Engineer: The target is a DUF2087 domain-containing protein from Micrococcales: MSTAPAPRGPERFLRDGRLEQMPRRWDDKRAVVLLLASRVLVLDEPTSERVLTERLAAVTDDPVGLRRAMVDMGYVSRTRDGSEYWRTVVVEP

The starting binder is an antibody Fv, numbered sequentially along each chain: VH: QVQLVQSGAEVKKPGSSVKVSCKASGGTFSDRAIHWVRQAPGQGLEWIGRISPLRDRTNYNQKFKGRATITADKSTSTAYMELSSLRSEDTAVYYCARRLTKSIIPFGYWGQGTLVTVSS VL: QIQLTQSPSSLSASVGDRVTITCSASSSVYDIYWYQQKPGKAPKAWIYIASKLVSGVPSRFSGSGSGTDYTLTISSLQPEDFATYYCQQDLYNPLTFGGGTKVEIK

Structure prediction before any mutation:
């Protein structure tokens, strides 16, 4: 077994790049959702819902729920009809 | 296979403008952003901005807003970066870059670079 | 904007040496990308999402880190590894690069 120090950031909630269970604490939840958004969408580059859902399936057992969380938290934008999604340009907090 | 081929080197006087072209071939022009990055001699890399050709959306590094204009011509599969009010510190190699197809790697394809020299 | 501070800015090393390059961000970033650049050439993507090697990159390269602190390591330096290495973040606009680390022959 590895003796390397455990990661401190939101990647600690991932096993083999997958989120097995959403963190309970809001700050941890927001951090892991942003991390996963950054891994499935390129900044300001539209992606179809089908392709996005395929990428999300590689990182979660609940791709629809994670996609909704990314939009609700403002990390991802979409067209009104839901045909395209893109990672939102964010300003450093 | 995607290739990005840029226009040739330019020598410019201070106060003038330069327009560098980047022709994309071997792939779909409109499906990914084209980014512009520059590198002054002996210096690091600096992101100028990007254009998303499908929706004609641009984003700029604030440092260049007002001086840089990024455009795309879908009919020729060519992106352009124009930099106005040139100064000596704008002397650099200017690169265009794109994401690898089916990847999240942001700068997997690069043009060969265009040297722009600003001197009196 | 996010500042990425690379250390050292340059180093001299011999073939076979273990080399470690650091990239420190002014705020947490989650995905650091590394590029290798040789003189007169465009950069090449090298490592993505902190630790994954781009196809074709030799296994002597590795990446690690999280939050604000990231490293690139070459376990046994080879002649073709003498280059400048840049880190880059794309979480926040504007996209930013580190200042680079030049790896030179000792």
């Amino acid at each position: 077994m590895s003796t390397a120090p455990a990661p401190r950031g939101p990647e600690r909630f991932l096993r083999d790049g997958r989120l097995e269970q959403m963190p309970r604490r809001w700050d941890d939840k927001r951090a892991v959702v942003l991390l996963l958004a950054s891994r499935v969408l390129v900044l300001d580059e539209p992606t179809s819902e089908r392709v996005l859902t395929e990428r999300l399936a590689a990182v979660t057992d609940d791709p629809v729920g994670l996609r909704r969380a990314m939009v609700d938290m403002g990390y991802v934008s979409r067209t009104r009809d839901g045909s395209e999604y893109w990672r939102t340009v964010v300003v450093e907090p | 296979q995607v290739q990005l081929v840029q226009s040739g080197a330019e020598v410019k006087k201070p106060g003038s403008s330069v327009k560098v072209s980047c022709k994309a071939s071997g792939g779909t022009f409109s499906d990914r952003a084209i980014h512009w990055v520059r590198q002054a001699p002996g210096q690091g890399l600096e992101w100028i901005g990007r254009i998303s050709p499908l929706r004609d959306r641009t984003n700029y590094n604030q440092k260049f807003k007002g001086r840089a204009t990024i455009t795309a011509d879908k009919s020729t599969s060519t992106a352009y970066m124009e930099l106005s009010s040139l100064r000596s510190e704008d002397t650099a190699v200017y690169y265009c870059a794109r994401r690898l197809t089916k990847s999240i790697i942001p700068f997997g394809y690069w043009g060969q670079g265009t040297l722009v020299t600003v001197s009196s | 904007q996010i500042q990425l501070t690379q250390s050292p800015s340059s180093l001299s090393a011999s073939v076979g040496d273990r080399v470690t390059i650091t990239c420190s961000a002014s705020s947490s970033v989650y995905d650091i990308y590394w590029y290798q650049q040789k003189p007169g050439k465009a950069p090449k993507a090298w490592i993505y999402i902190a630790s994954k090697l781009v196809s074709g990159v030799p296994s002597r390269f590795s990446g690690s880190g999280s939050g604000t602190d990231y490293t690139l390591t070459i376990s046994s330096l080879q002649p073709e590894d003498f280059a400048t290495y840049y880190c880059q973040q794309d979480l926040y606009n504007p996209l930013t690069f580190g200042g680079g680390t030049k790896v030179e022959i000792k």

Where do they meet?

Analyst: VH faces the target's acidic loop residues Asp44, Glu45 and Glu84. VL covers helical Leu34 and Leu35 and the stretch from Arg87 to Glu92, and both chains reach Arg39. However plausible, these structures and binding effects are predictions, not measurements.

Engineer: The start is our reference until something beats it. VH Ser52 hydrogen-bonds to target Asp44's backbone, and VL Leu95 grazes target Leu43. Would VH S52E/VL L95I make a stronger or weaker binder?

Analyst: Weaker, by prediction, with no reliable pose. Glutamate may repel Asp44, but neither swap is isolated.

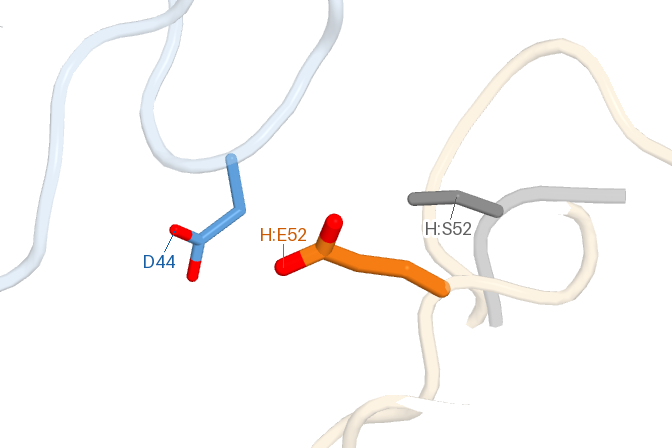
VH S52E beside target Asp44, with the old side chain gray, the new one orange and target residues blue. Dashes in these pictures mark polar contacts in a single prediction; the text follows the consensus of the predictions, so the two can differ.

Engineer: VH Ile104, in CDR-H3, rests against target Arg39. What's the verdict on I104E?

Analyst: Very unfavorable: much weaker predicted binding, and an uncertain pose. An acid near arginine looks attractive, but this spot probably needs nonpolar packing against arginine's carbon chain.

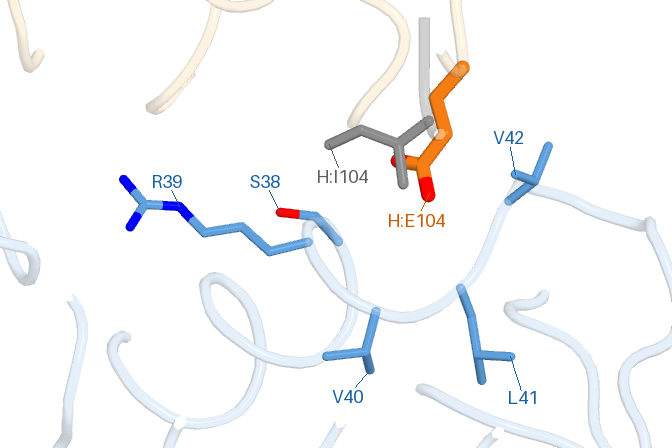
VH I104E with target residues Ser38 through Val42.

Engineer: VH Arg99, in the same loop, touches target Val42 and salt-bridges Glu45. How's binding affected by R99K?

Analyst: Negatively, in the prediction. Keeping the charge is evidently not enough, though without a dependable pose the cause is unclear.

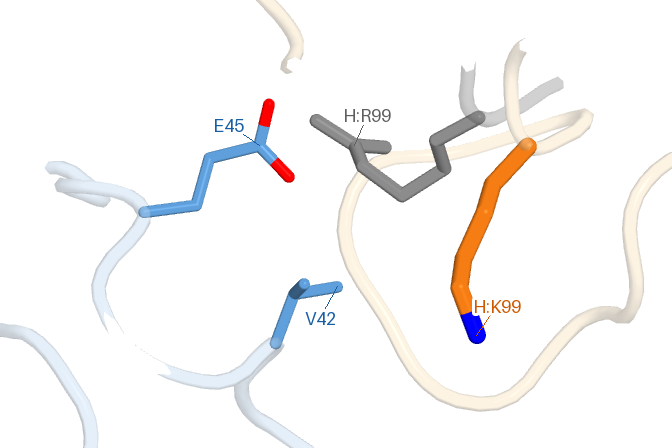
VH R99K near target Val42 and Glu45.

Engineer: VL Tyr30 lies against target Pro10, Leu34 and Leu35, and VL Leu91 also meets Leu34. Is it true that VL Y30F/L91Q would leave binding unaffected?

Analyst: No, predicted binding drops, and the pose is unresolved. Losing the hydroxyl could matter, as could putting a polar amide against Leu34.

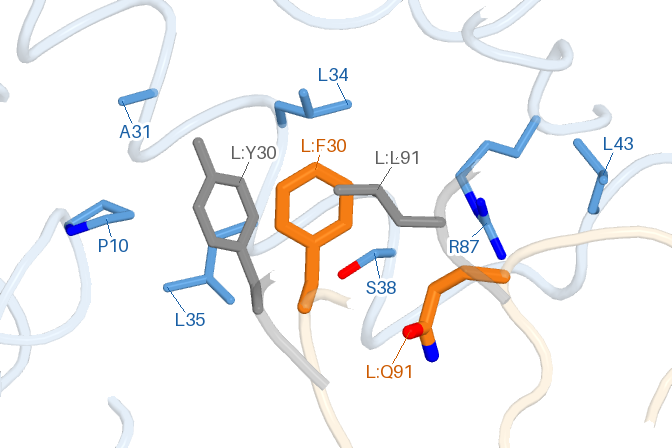
VL Y30F/L91Q with target residues including Pro10, Leu34 and Leu35.

Engineer: VL Asp90, in CDR-L3, holds target Arg87 by a salt bridge and a backbone hydrogen bond. What's the effect of D90E?

Analyst: Neutral, as computed. The backbone bond stays and the bridge goes, while VH Lys102's backbone bonds to target Arg55 and VH Ile104 reaches target Val40. These may cancel out. The reference stands.

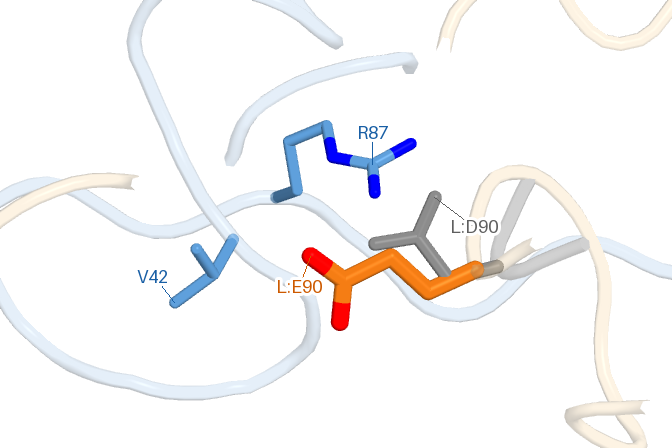
VL D90E near target Val42 and Arg87.

Engineer: Back to VL Leu91, on target Leu34. Label L91Y as gain, loss or neutral.

Analyst: A large predicted loss, with no trustworthy pose. An aromatic ring may not fit where leucine meets the helix.

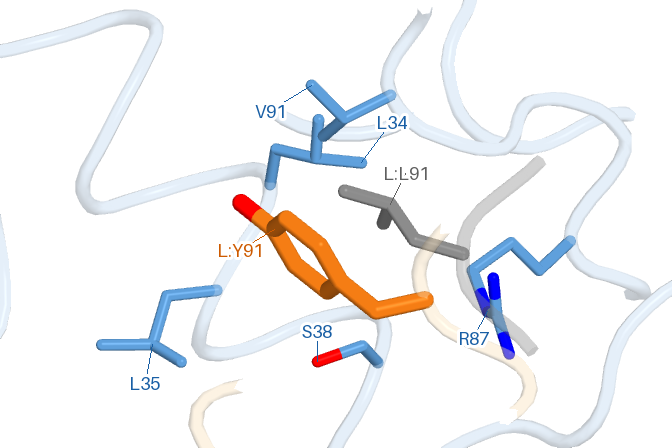
VL L91Y among target Leu34, Leu35, Ser38, Arg87 and Val91.

Engineer: VH Arg50, in CDR-H2, salt-bridges target Asp44. If that and the Leu34 contact both change, in VH R50K/VL L91V, is the binder stronger or weaker?

Analyst: Much weaker, by prediction, and its placement is uncertain. Lysine lacks arginine's forked bonding group and valine lacks leucine's reach, so either could be responsible.

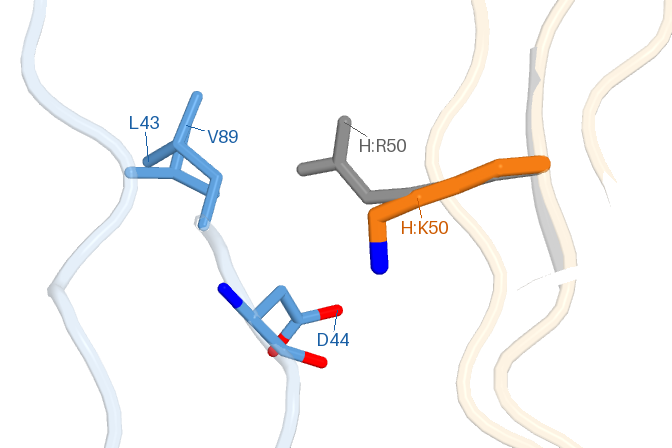
VH R50K laid onto the earlier design's pose, near target Leu43, Asp44 and Val89.

Engineer: VH Ala33, in CDR-H1, bonds through its backbone to target Glu45, next to Arg50's partner Asp44. What's the verdict on VH A33K/R50M?

Analyst: Very unfavorable: far weaker computed binding, without a reliable structure. Methionine cannot form the salt bridge, and lysine may crowd the target loop, but their shares can't be separated.

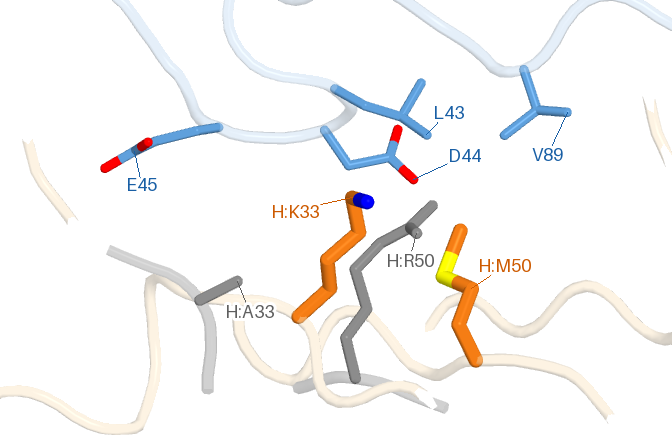
VH A33K/R50M with target Leu43, Asp44, Glu45 and Val89.

Engineer: How's binding affected by VH I104Y, replacing the isoleucine on target Arg39 with a ring?

Analyst: Very negatively, the prediction says, and no pose is convincing. Since glutamate also fails, the position probably favors a compact, nonpolar shape.

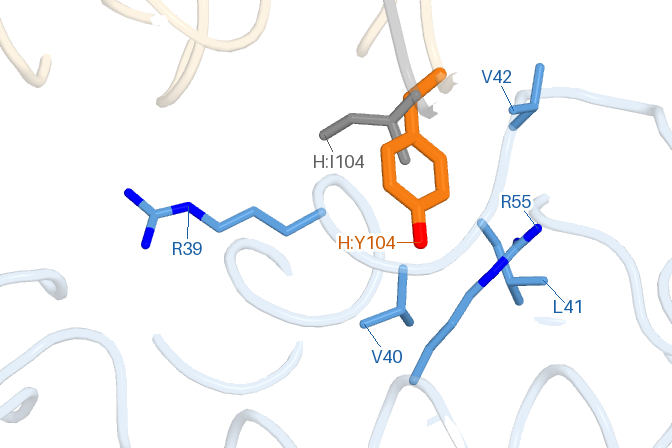
VH I104Y near target Arg39 through Val42 and Arg55.

Engineer: VH Arg55, in CDR-H2, salt-bridges target Glu84, and VL Leu91 still meets target Leu34. Is it true that VH R55K/VL L91T would leave binding unaffected?

Analyst: No, it is expected to drop. The pose is uncertain and the swaps are confounded, though every design replacing Leu91 has lost ground, suggesting leucine suits that helix.

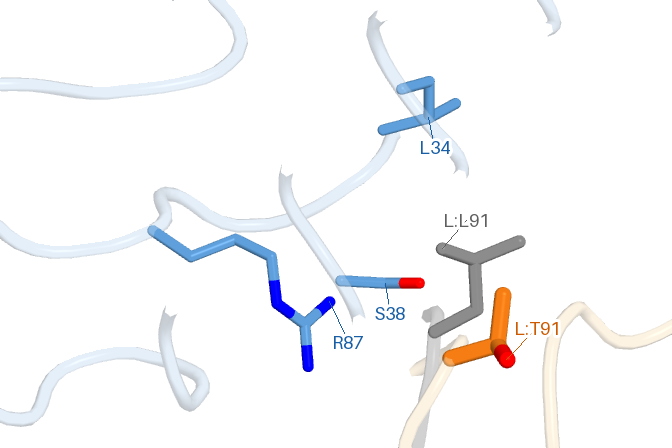
VL L91T beside target Leu34, Ser38 and Arg87.

Engineer: VH R55I removes the charge that pairs with target Glu84. Its effect?

Analyst: Positive, with a large predicted gain, making this the reference. Ile55 nestles against target Asp44, Pro46 and Trp86, while VH Arg50 adds packing on Asp44 and VH Leu54 on Pro46. Covering the proline and tryptophan rings probably outweighs losing the bridge and two hydrogen bonds, VL Ser27 to target Glu92 and VL Ser66 to target Glu11.

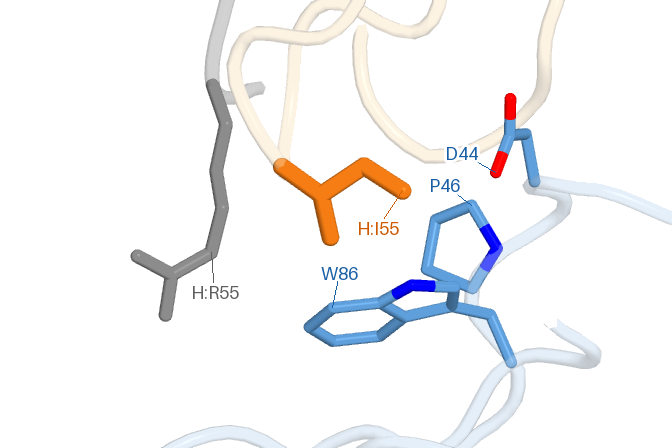
VH R55I near target Asp44, Pro46 and Trp86, with the old binder laid onto the new pose.

Engineer: VH Arg99 contacts target Val42 and bridges to Glu45, while VL Asp90 pairs with target Arg87. Label VH R99A/VL D90E as gain, loss or neutral.

Analyst: A predicted gain, and both swaps enter the reference. Ala99 keeps the Val42 contact, and VH Thr101 now meets target Glu45 and Arg55. Glu90 retains Arg87, lies against target Val42 and Leu43, and bonds to Leu43's backbone, although VL Leu91 loses a backbone bond to Arg87. Alanine may let CDR-H3 settle in a way the longer lysine cannot.

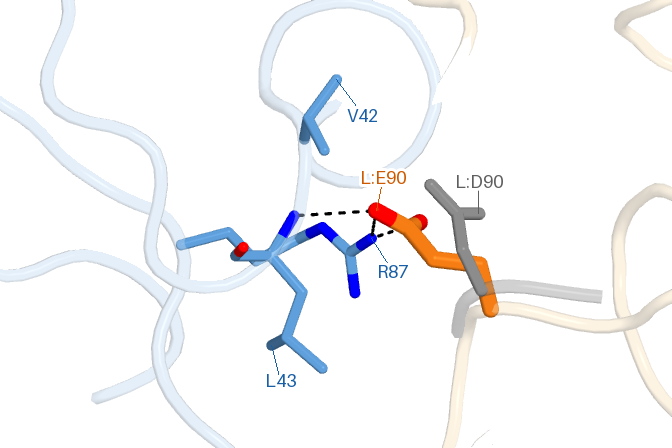
VL D90E with target Val42, Leu43 and Arg87.

Engineer: Given those contacts with target Val42, Leu43 and Arg87, would reverting through VL E90D make a stronger or weaker binder?

Analyst: Neither; predicted binding is comparable. Asp90 keeps only the Arg87 interactions, so glutamate's extra contacts seem to add little, pointing to R99A for the previous gain. The reference keeps Glu90.

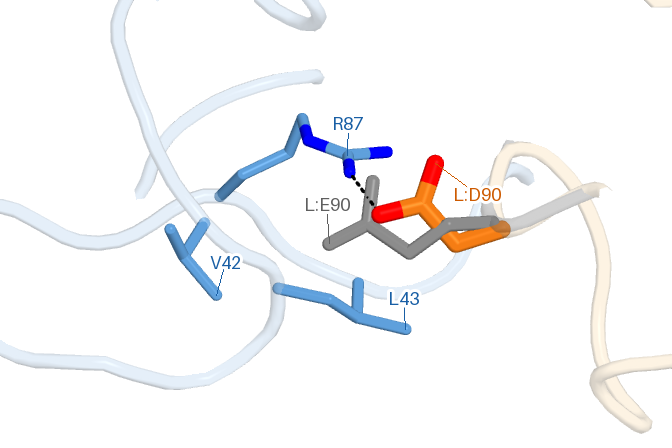
VL E90D with target Val42, Leu43 and Arg87.

Engineer: VH Arg57 lies against target Asp44 and salt-bridges it, while VH Lys102 brushes target Arg55. What's the verdict on VH R57L/K102Y?

Analyst: Favorable: stronger predicted binding, and a new reference. Leu57 only skims target Asp44 and Trp86, as Tyr102 does Arg55. VL Ser27 and Leu91 regain their hydrogen bonds, while VH Thr101 stops packing against Glu45. These contacts don't clearly explain the gain or credit either swap.

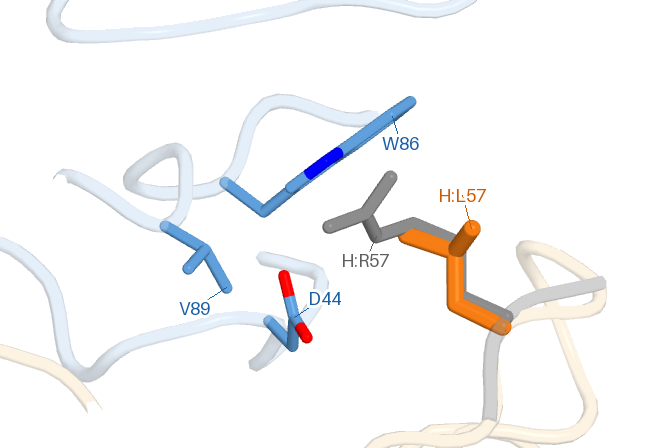
VH R57L near target Asp44, Trp86 and Val89.

Engineer: VH Arg32 now just grazes target Glu45 and Pro46, and VH Asn59 hydrogen-bonds to target Asp44. How's binding affected by VH R32F/N59S?

Analyst: Negatively, as modelled. Phe32 rests on Glu45 and VH Arg50 reaches target Leu43, but the shorter Ser59 loses the Asp44 bond. That loss, or a nonpolar ring beside an acid, may be the cost.

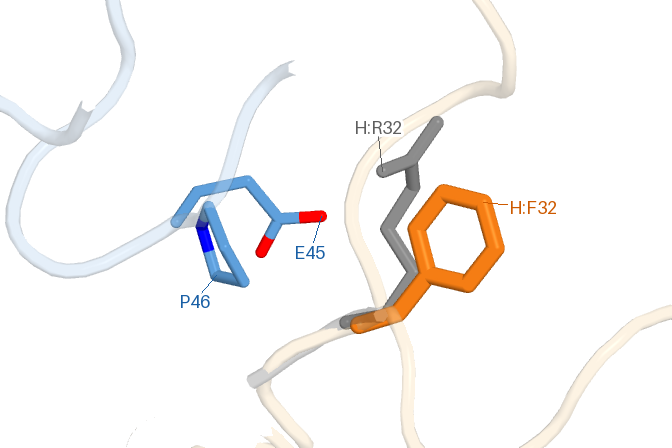
VH R32F beside target Glu45 and Pro46.

Engineer: Is it true that VH R32N, changing only that glancing contact, would leave binding unaffected?

Analyst: Yes, essentially, by prediction. Asn32 touches and hydrogen-bonds to target Glu45, perhaps merely replacing bonds to water. The reference keeps arginine.

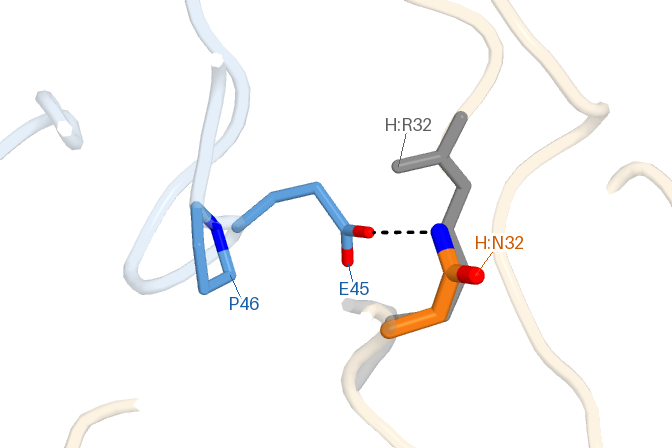
VH R32N beside target Glu45 and Pro46.

Engineer: VH Ile104 now covers target Arg39 and Val40. What's the effect of I104S?

Analyst: Negative, with a large predicted loss. Serine bonds to Arg39's backbone but gives up the packing, probably the main cost. Despite some added packing elsewhere, VL Ser27 loses its Glu92 bond, and VL Glu90 its Val42 contact and Leu43 bond.

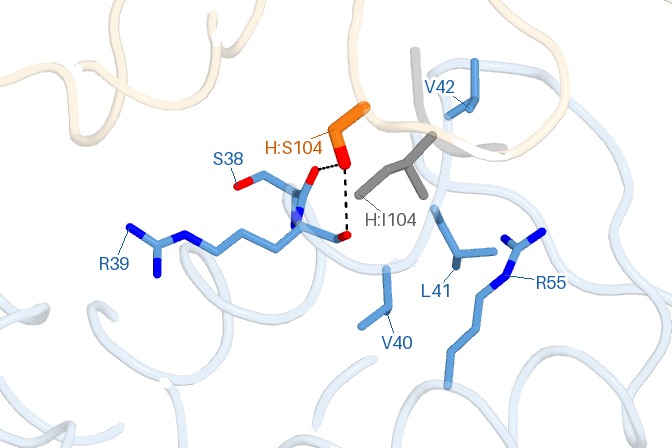
VH I104S with target Ser38 through Val42 and Arg55.

Engineer: Which design comes out best?

Analyst: The one carrying VH R55I/R57L/R99A/K102Y and VL D90E, predicted to bind far better than the start: VH: QVQLVQSGAEVKKPGSSVKVSCKASGGTFSDRAIHWVRQAPGQGLEWIGRISPLIDLTNYNQKFKGRATITADKSTSTAYMELSSLRSEDTAVYYCARALTYSIIPFGYWGQGTLVTVSS VL: QIQLTQSPSSLSASVGDRVTITCSASSSVYDIYWYQQKPGKAPKAWIYIASKLVSGVPSRFSGSGSGTDYTLTISSLQPEDFATYYCQQELYNPLTFGGGTKVEIK

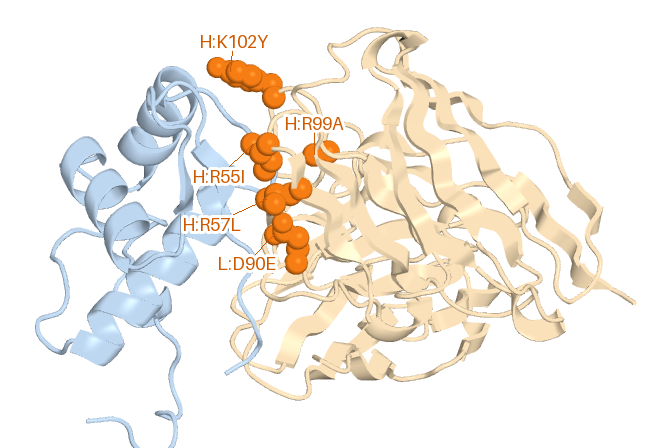
The final complex, target pale blue and binder pale orange, with side chains that differ from the start as orange spheres.

Engineer: So what does this target want from a binder?

Analyst: The predictions favor aliphatic packing around a polar core. The clearest cases are VH Ile55 on target Pro46 and Trp86, VH Ile104 on target Arg39 and Val40, and VL Leu91 on target Leu34.

They also favor keeping VH Arg50, Ser52 and Asn59 bonded to target Asp44, a small VH Ala33 by Glu45, and VL Tyr30 on the helices, though that evidence comes from paired swaps. Alanine appears to suit VH 99, and either acid serves at VL 90 against target Arg87.

They disfavor acidic, small polar or aromatic replacements at VH 104, tyrosine at VL 91, and lysine at VH 99. Nor does every target acid need a positive partner: the best design gives up salt bridges at VH 55, 57 and 99.